Researcher: The target is a glycoside hydrolase from Streptomycetaceae, with this sequence: MPVRITRALSALTLAAVGGTMLAPGAVPDAHAAPAAAGKALNVAASKRGAPYQWGAIGPHRFDCSGLTLYSYKRAGKKLPRTAQAQYNKTRRVGRSERRKGDLVFFHGRGGVYHVGIYAGKNKIWHSPKSGSWVKLDRIWTGSVSYGRVR

The starting minibinder is: MTVEELAELMLEAAAEEAEELGGEEGEKFLEGIERYAKKLVEERVDVSGVKTSEELYEAIAEQMNKHPPSKFGIEHFKAANYAQLLVAIFEKQ

Here is the predicted structure of the unmutated complex.
């Protein structure tokens, strides 16, 4: 008596085809420019708890502009080293037009002394100061400006 | 540059900032910077390799890690603002 072994095929082969089903004619939103900004914001958030250190650019310790530089580098954008230089390189954005991922620059007499990444709701991800760590904070002063990474 | 030249830049920039702060706050800031500059000169800090504004910032950052500004009565954001002022002055030379 010949025994026939029948194997049922898994539906997994159908699921693999579903991963390539982009709707024909679907147009990415006009917000395609925010893809780098969103990625940089997520990178900054992923560094929550990393200690502050003067001059540090990651991956384990950051000063303020080191965090922004690191985060945007991982999003495919090159930023200069200092907060002032980052201010000079980015496009000015008005407060009413700010978006998640925009840089928030803190101004003093010597120029820009601090920078963070806008997280919405008047908050930033930043590496604030010696003895602290990467965290989410409210913007605590009106002496700020916003810059969009190109 | 030499550490003496760096100390002169620090004192020049500090005098300007002390005038803007005014009063006792300005006097304390200037005194803190004077003590800081004196410390760097006494240690013969090697800044001979500094040629660009980024290299200056890195040298300043190294010193601030070794000698925290708070031990000289200099608050963190005042120290950060002052470091940017030094870099701006250096770029004009």

Modeller: All structures and outcomes here are computed predictions, not laboratory measurements.

Researcher: What does N81M, in the binder's fourth helix, do?

Modeller: It gives a large predicted loss. Binder N81 hydrogen-bonds to the target backbone at R109 and G110 and rests against Y113. With methionine, no reliable pose emerges, perhaps because that loop needs a polar partner.

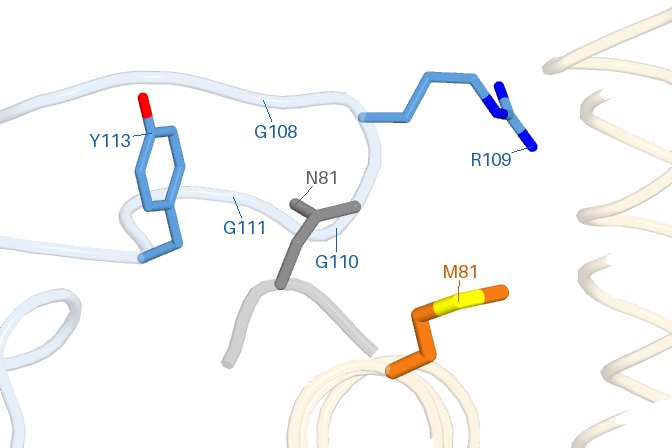
N81M overlaid on the earlier pose, with the old side chain gray, the new one orange, and target residues including R109, G110 and Y113 blue. Only one of the repeated predictions is pictured each time, with dashes for its possible hydrogen bonds; the text counts only contacts that most of the models share.

Researcher: And Y57N/A80V, in helices 3 and 4?

Modeller: Binding is predicted to weaken sharply. Binder Y57 hydrogen-bonds to target D63 and lies against R81 and T82, while binder A80 touches target W54. Asparagine may fall short, or valine may crowd the tryptophan, but the pose is uncertain and the effects are inseparable.

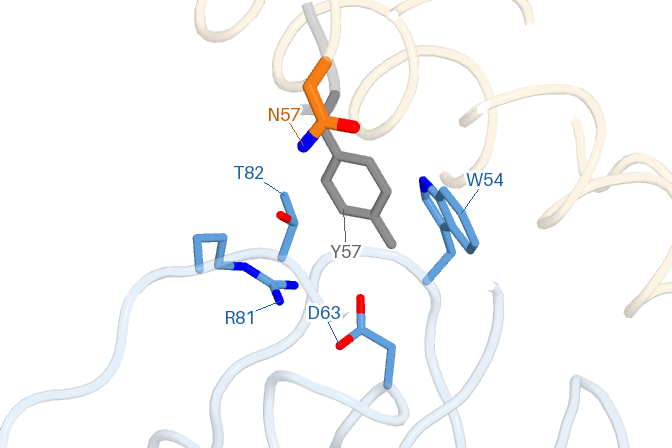
Y57N near target D63, R81 and T82.

Researcher: How does N65W fare in helix 3?

Modeller: The predicted loss is large. Binder N65 both touches target W54 and hydrogen-bonds to its backbone. The variant cannot be placed reliably; a bulky ring probably cannot reproduce the small amide's bond.

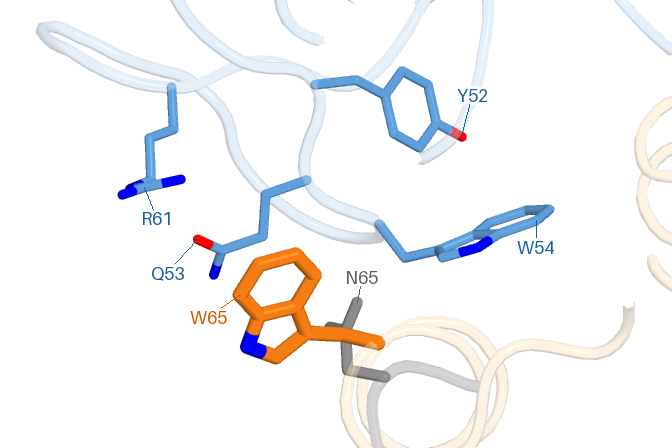
N65W near target Y52, Q53 and W54.

Researcher: What about N65F/A80Y?

Modeller: That is also predicted to weaken binding greatly. Both original residues meet target W54. Phenylalanine cannot make the asparagine's hydrogen bond, and tyrosine needs far more room than alanine, so either could explain the lack of a settled pose.

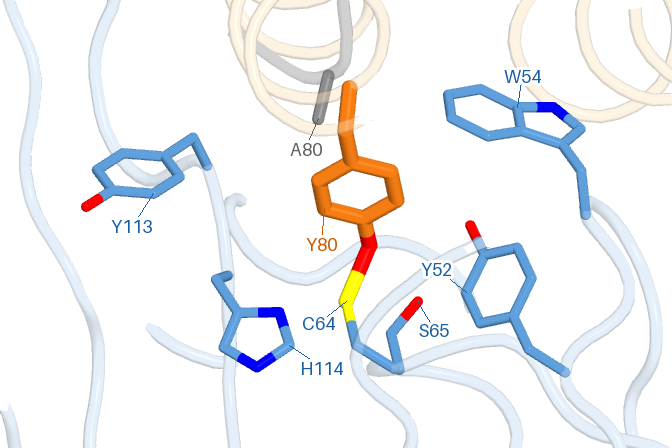
A80Y among target Y52, W54, Y113 and H114.

Researcher: And A61I, in helix 3?

Modeller: A predicted loss, though less severe. The methyl of binder A61 sits against target W54. Branched isoleucine may not fit there, although its placement is unresolved.

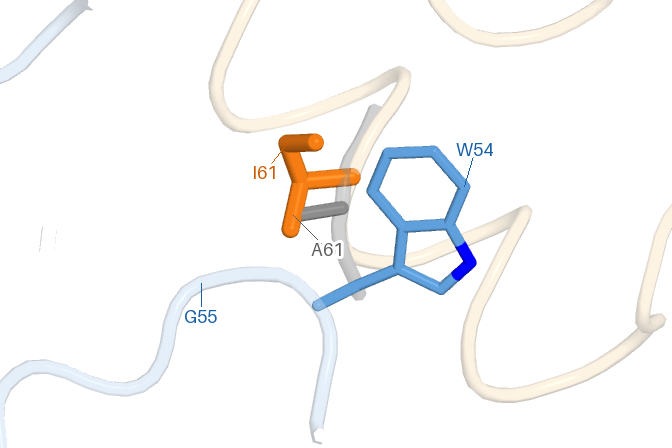
A61I beside target W54 and G55.

Researcher: What happens with F77Y in helix 4?

Modeller: It is predicted to weaken binding. Binder F77 nestles against target Y113, H114 and W140. An added hydroxyl might lack room or a partner among those rings, but there is no dependable pose to check.

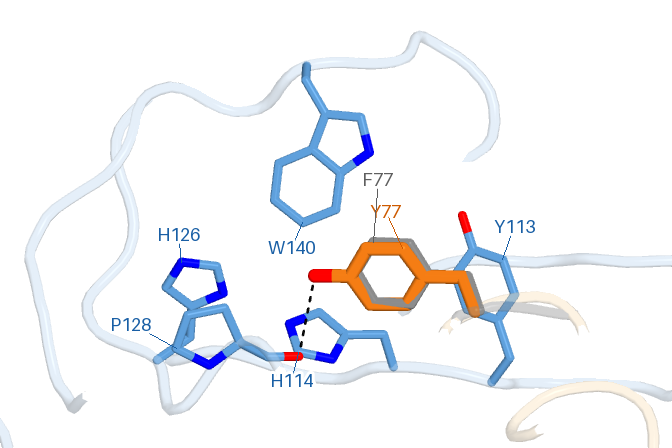
F77Y near target Y113, H114 and W140.

Researcher: And F77L/N81H?

Modeller: A large predicted loss, so the start remains the reference. The pose is uncertain: leucine may cover the target's aromatic patch less well, or histidine may miss the backbone bonds to target R109 and G110.

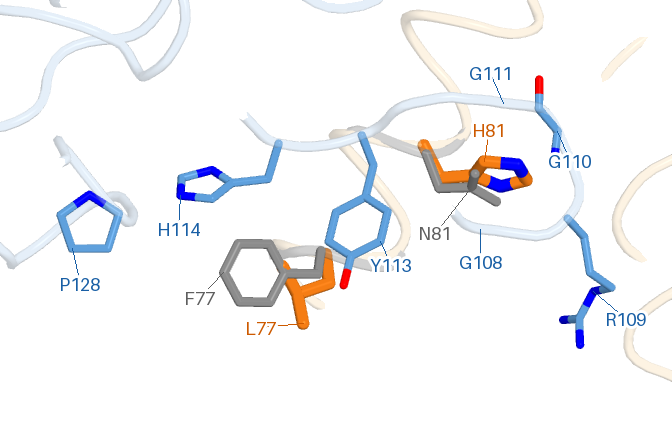
F77L/N81H near target R109, G110, Y113 and H114.

Researcher: What comes of E17Y/E20K, in helix 1?

Modeller: A large predicted gain, and this design becomes the reference. Binder E17 only grazes target R109, whereas Y17 lies against target G110. Binder K20 keeps its predecessor's contact with R109, and binder Q84 gains a hydrogen bond to the backbone of target V112. A flat ring plausibly suits the exposed backbone of a glycine, but neither change can be credited alone.

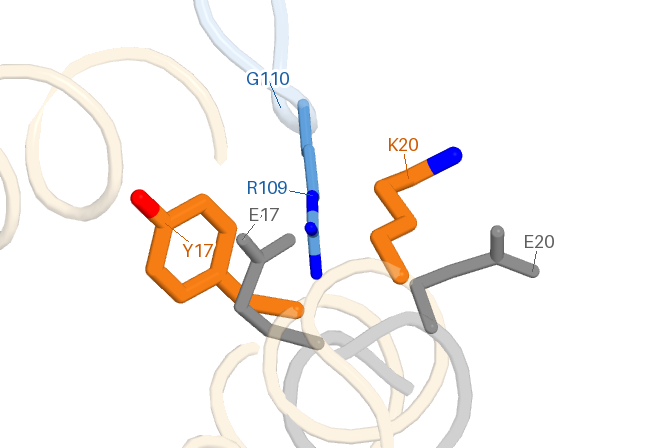
E17Y/E20K beside target R109 and G110, with the old binder overlaid on the new pose.

Researcher: How does N65V/H76N compare with that reference?

Modeller: Predicted binding is much weaker, with no clear pose. Binder H76, in helix 4, touches target Y52, W54, K129 and S130 and hydrogen-bonds to the S130 backbone. Asparagine may fill that site poorly, while valine removes the amide that bonds to target W54.

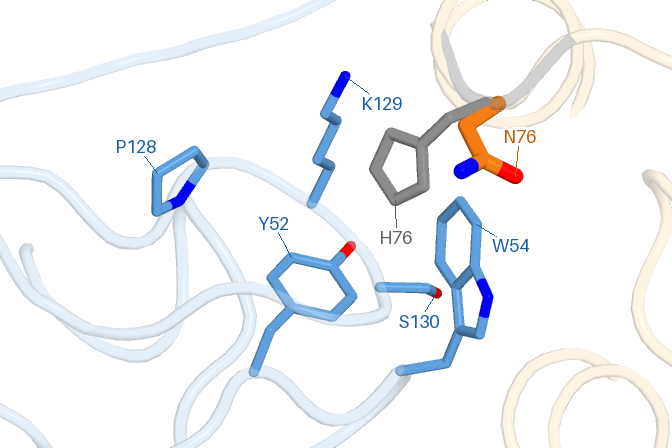
H76N overlaid on the earlier pose, near target Y52, W54, K129 and S130.

Researcher: And H76W by itself?

Modeller: It brings a large predicted loss. Tryptophan keeps an aromatic ring and an NH group, yet finds no reliable placement. The site by target Y52 and S130 seems to need histidine's particular size and bonding geometry.

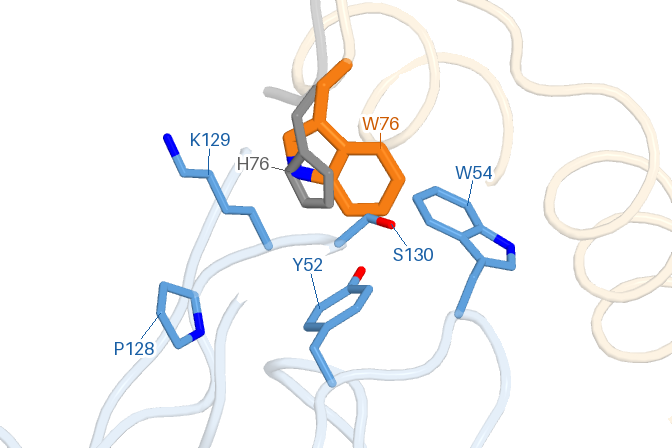
H76W among target Y52, W54, K129 and S130.

Researcher: What does E58L do in helix 3?

Modeller: It is predicted to strengthen binding and joins the reference. Binder E58 has no lasting target contact, while leucine settles against target G55, probably extending the nonpolar patch beside W54. Binder N81 also picks up contact with target G108 and a backbone bond to R109, while binder Q84 loses its bond to target V112.

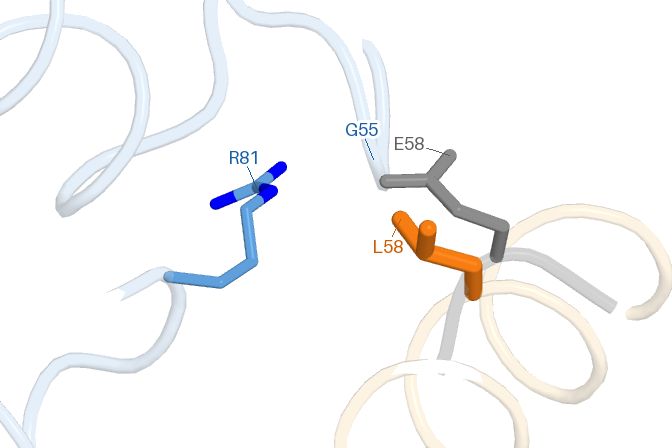
E58L near target G55 and R81.

Researcher: And N65I on that background?

Modeller: The result is a large predicted loss. Isoleucine touches target Q53, but the asparagine's packing and backbone hydrogen bond with target W54 are gone. Although the backbone of binder L21 gains a bond to target R109, the new contacts apparently do not compensate.

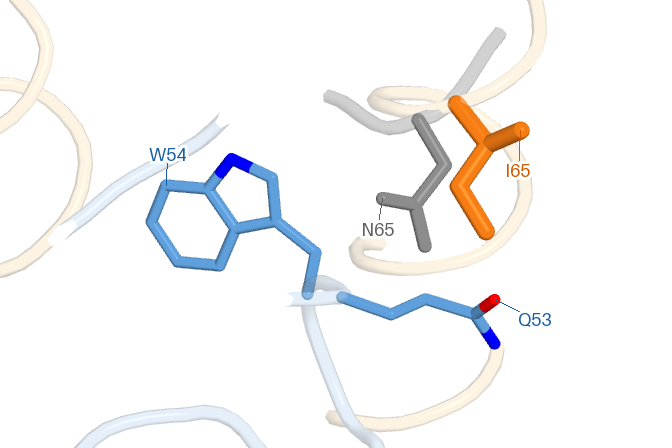
N65I beside target Q53 and W54.

Researcher: What about Y57R/N65L?

Modeller: Binding is predicted to weaken greatly, and the pose is unresolved. Arginine might pair with target D63, but it gives up the tyrosine ring and would put positive charge near target R81. Leucine, meanwhile, cannot make the side-chain bond to target W54. Either could matter.

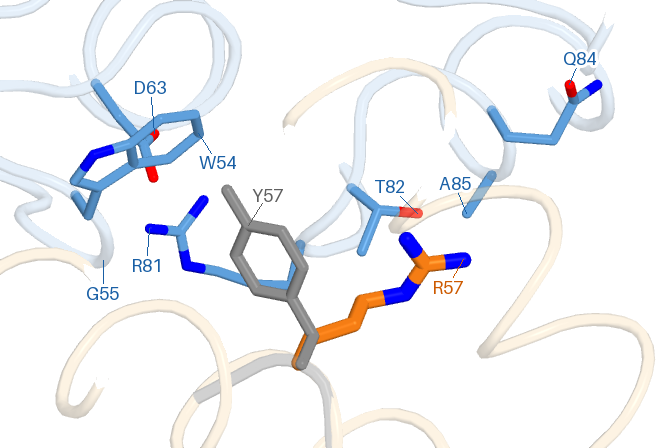
Y57R overlaid on the earlier pose, near target D63, R81 and T82.

Researcher: And K20Y/L21D, in helix 1?

Modeller: Another large predicted loss. In the reference, binder K20 lies against target R109 and bonds to it through its own backbone, while binder L21 only brushes it. The variant has no trustworthy pose, and these contacts do not explain the drop well. Aspartate may disturb the binder's own helix.

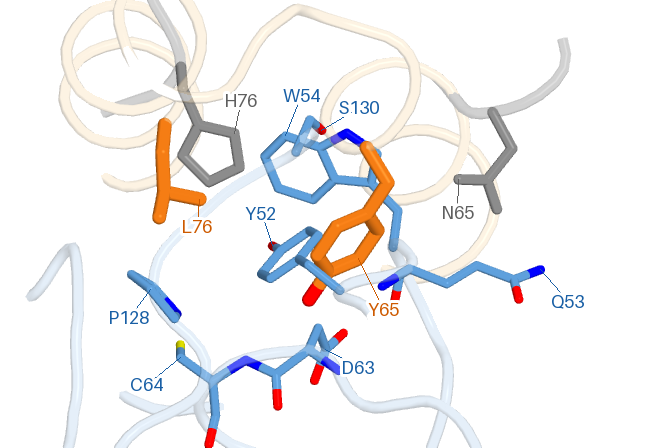
H76L and N65Y overlaid on the earlier pose.

Researcher: How does N65Y/H76L fare?

Modeller: It is predicted to weaken binding sharply, leaving the placement uncertain. The pair replaces the side chains that hydrogen-bond to the backbones of target W54 and S130. Leucine cannot make such a bond and tyrosine is probably too long, though their contributions cannot be separated.

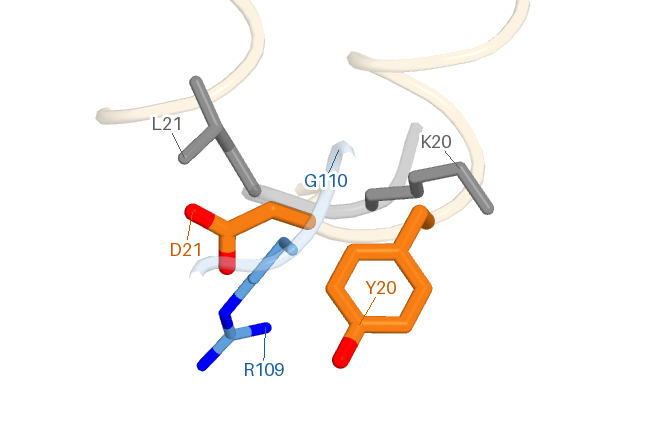
K20Y/L21D overlaid on the earlier pose, beside target R109 and G110.

Researcher: What happens with M64F/N81E, in helices 3 and 4?

Modeller: A predicted gain, and both changes are kept. Binder F64 meets target W54 as methionine does, now ring against ring. Binder E81 preserves the backbone bonds to target R109, G110 and G111 and adds packing against G111. Elsewhere, binder E25 forms a salt bridge with target R109, the backbone bond to R109 passes from binder K20 to L21, and K20 reaches target G110. Neither change is isolated, so the credit stays with the pair.

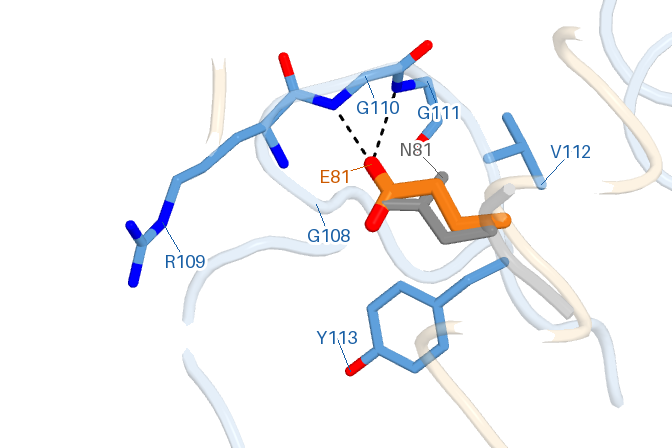
N81E beside target G108 through Y113.

Researcher: Which design ranks best overall?

Modeller: The one carrying E17Y/E20K/E58L/M64F/N81E, with a confidently modelled interface and a large predicted gain over the start. Its sequence is: MTVEELAELMLEAAAEYAEKLGGEEGEKFLEGIERYAKKLVEERVDVSGVKTSEELYLAIAEQFNKHPPSKFGIEHFKAAEYAQLLVAIFEKQ

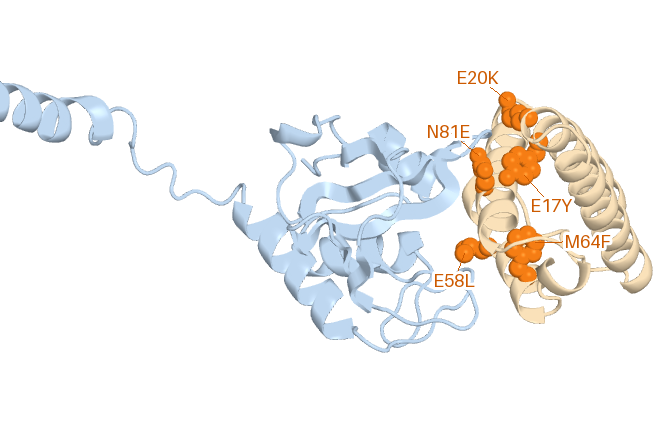
The final complex, with the target pale blue, the binder pale orange and side chains that differ from the start as orange spheres.

Researcher: What does this target want from a binder?

Modeller: The predictions favor close packing around target W54, with small side chains at binder positions 61 and probably 80, a large nonpolar one at 64, and leucine at 58 against target G55. They favor binder F77 on the aromatic patch of target Y113, H114 and W140, and retain binder Y57 by target D63. Binder Y17 and K20, as a pair, suit the target loop at R109 and G110.

They also favor polar side chains that reach the target's backbone: asparagine at binder position 65, histidine at 76, and asparagine or glutamate at 81, the latter seen only alongside F64. They argue against nonpolar or bulky aromatic replacements at those positions, and against extra bulk at 61 or a hydroxyl at 77.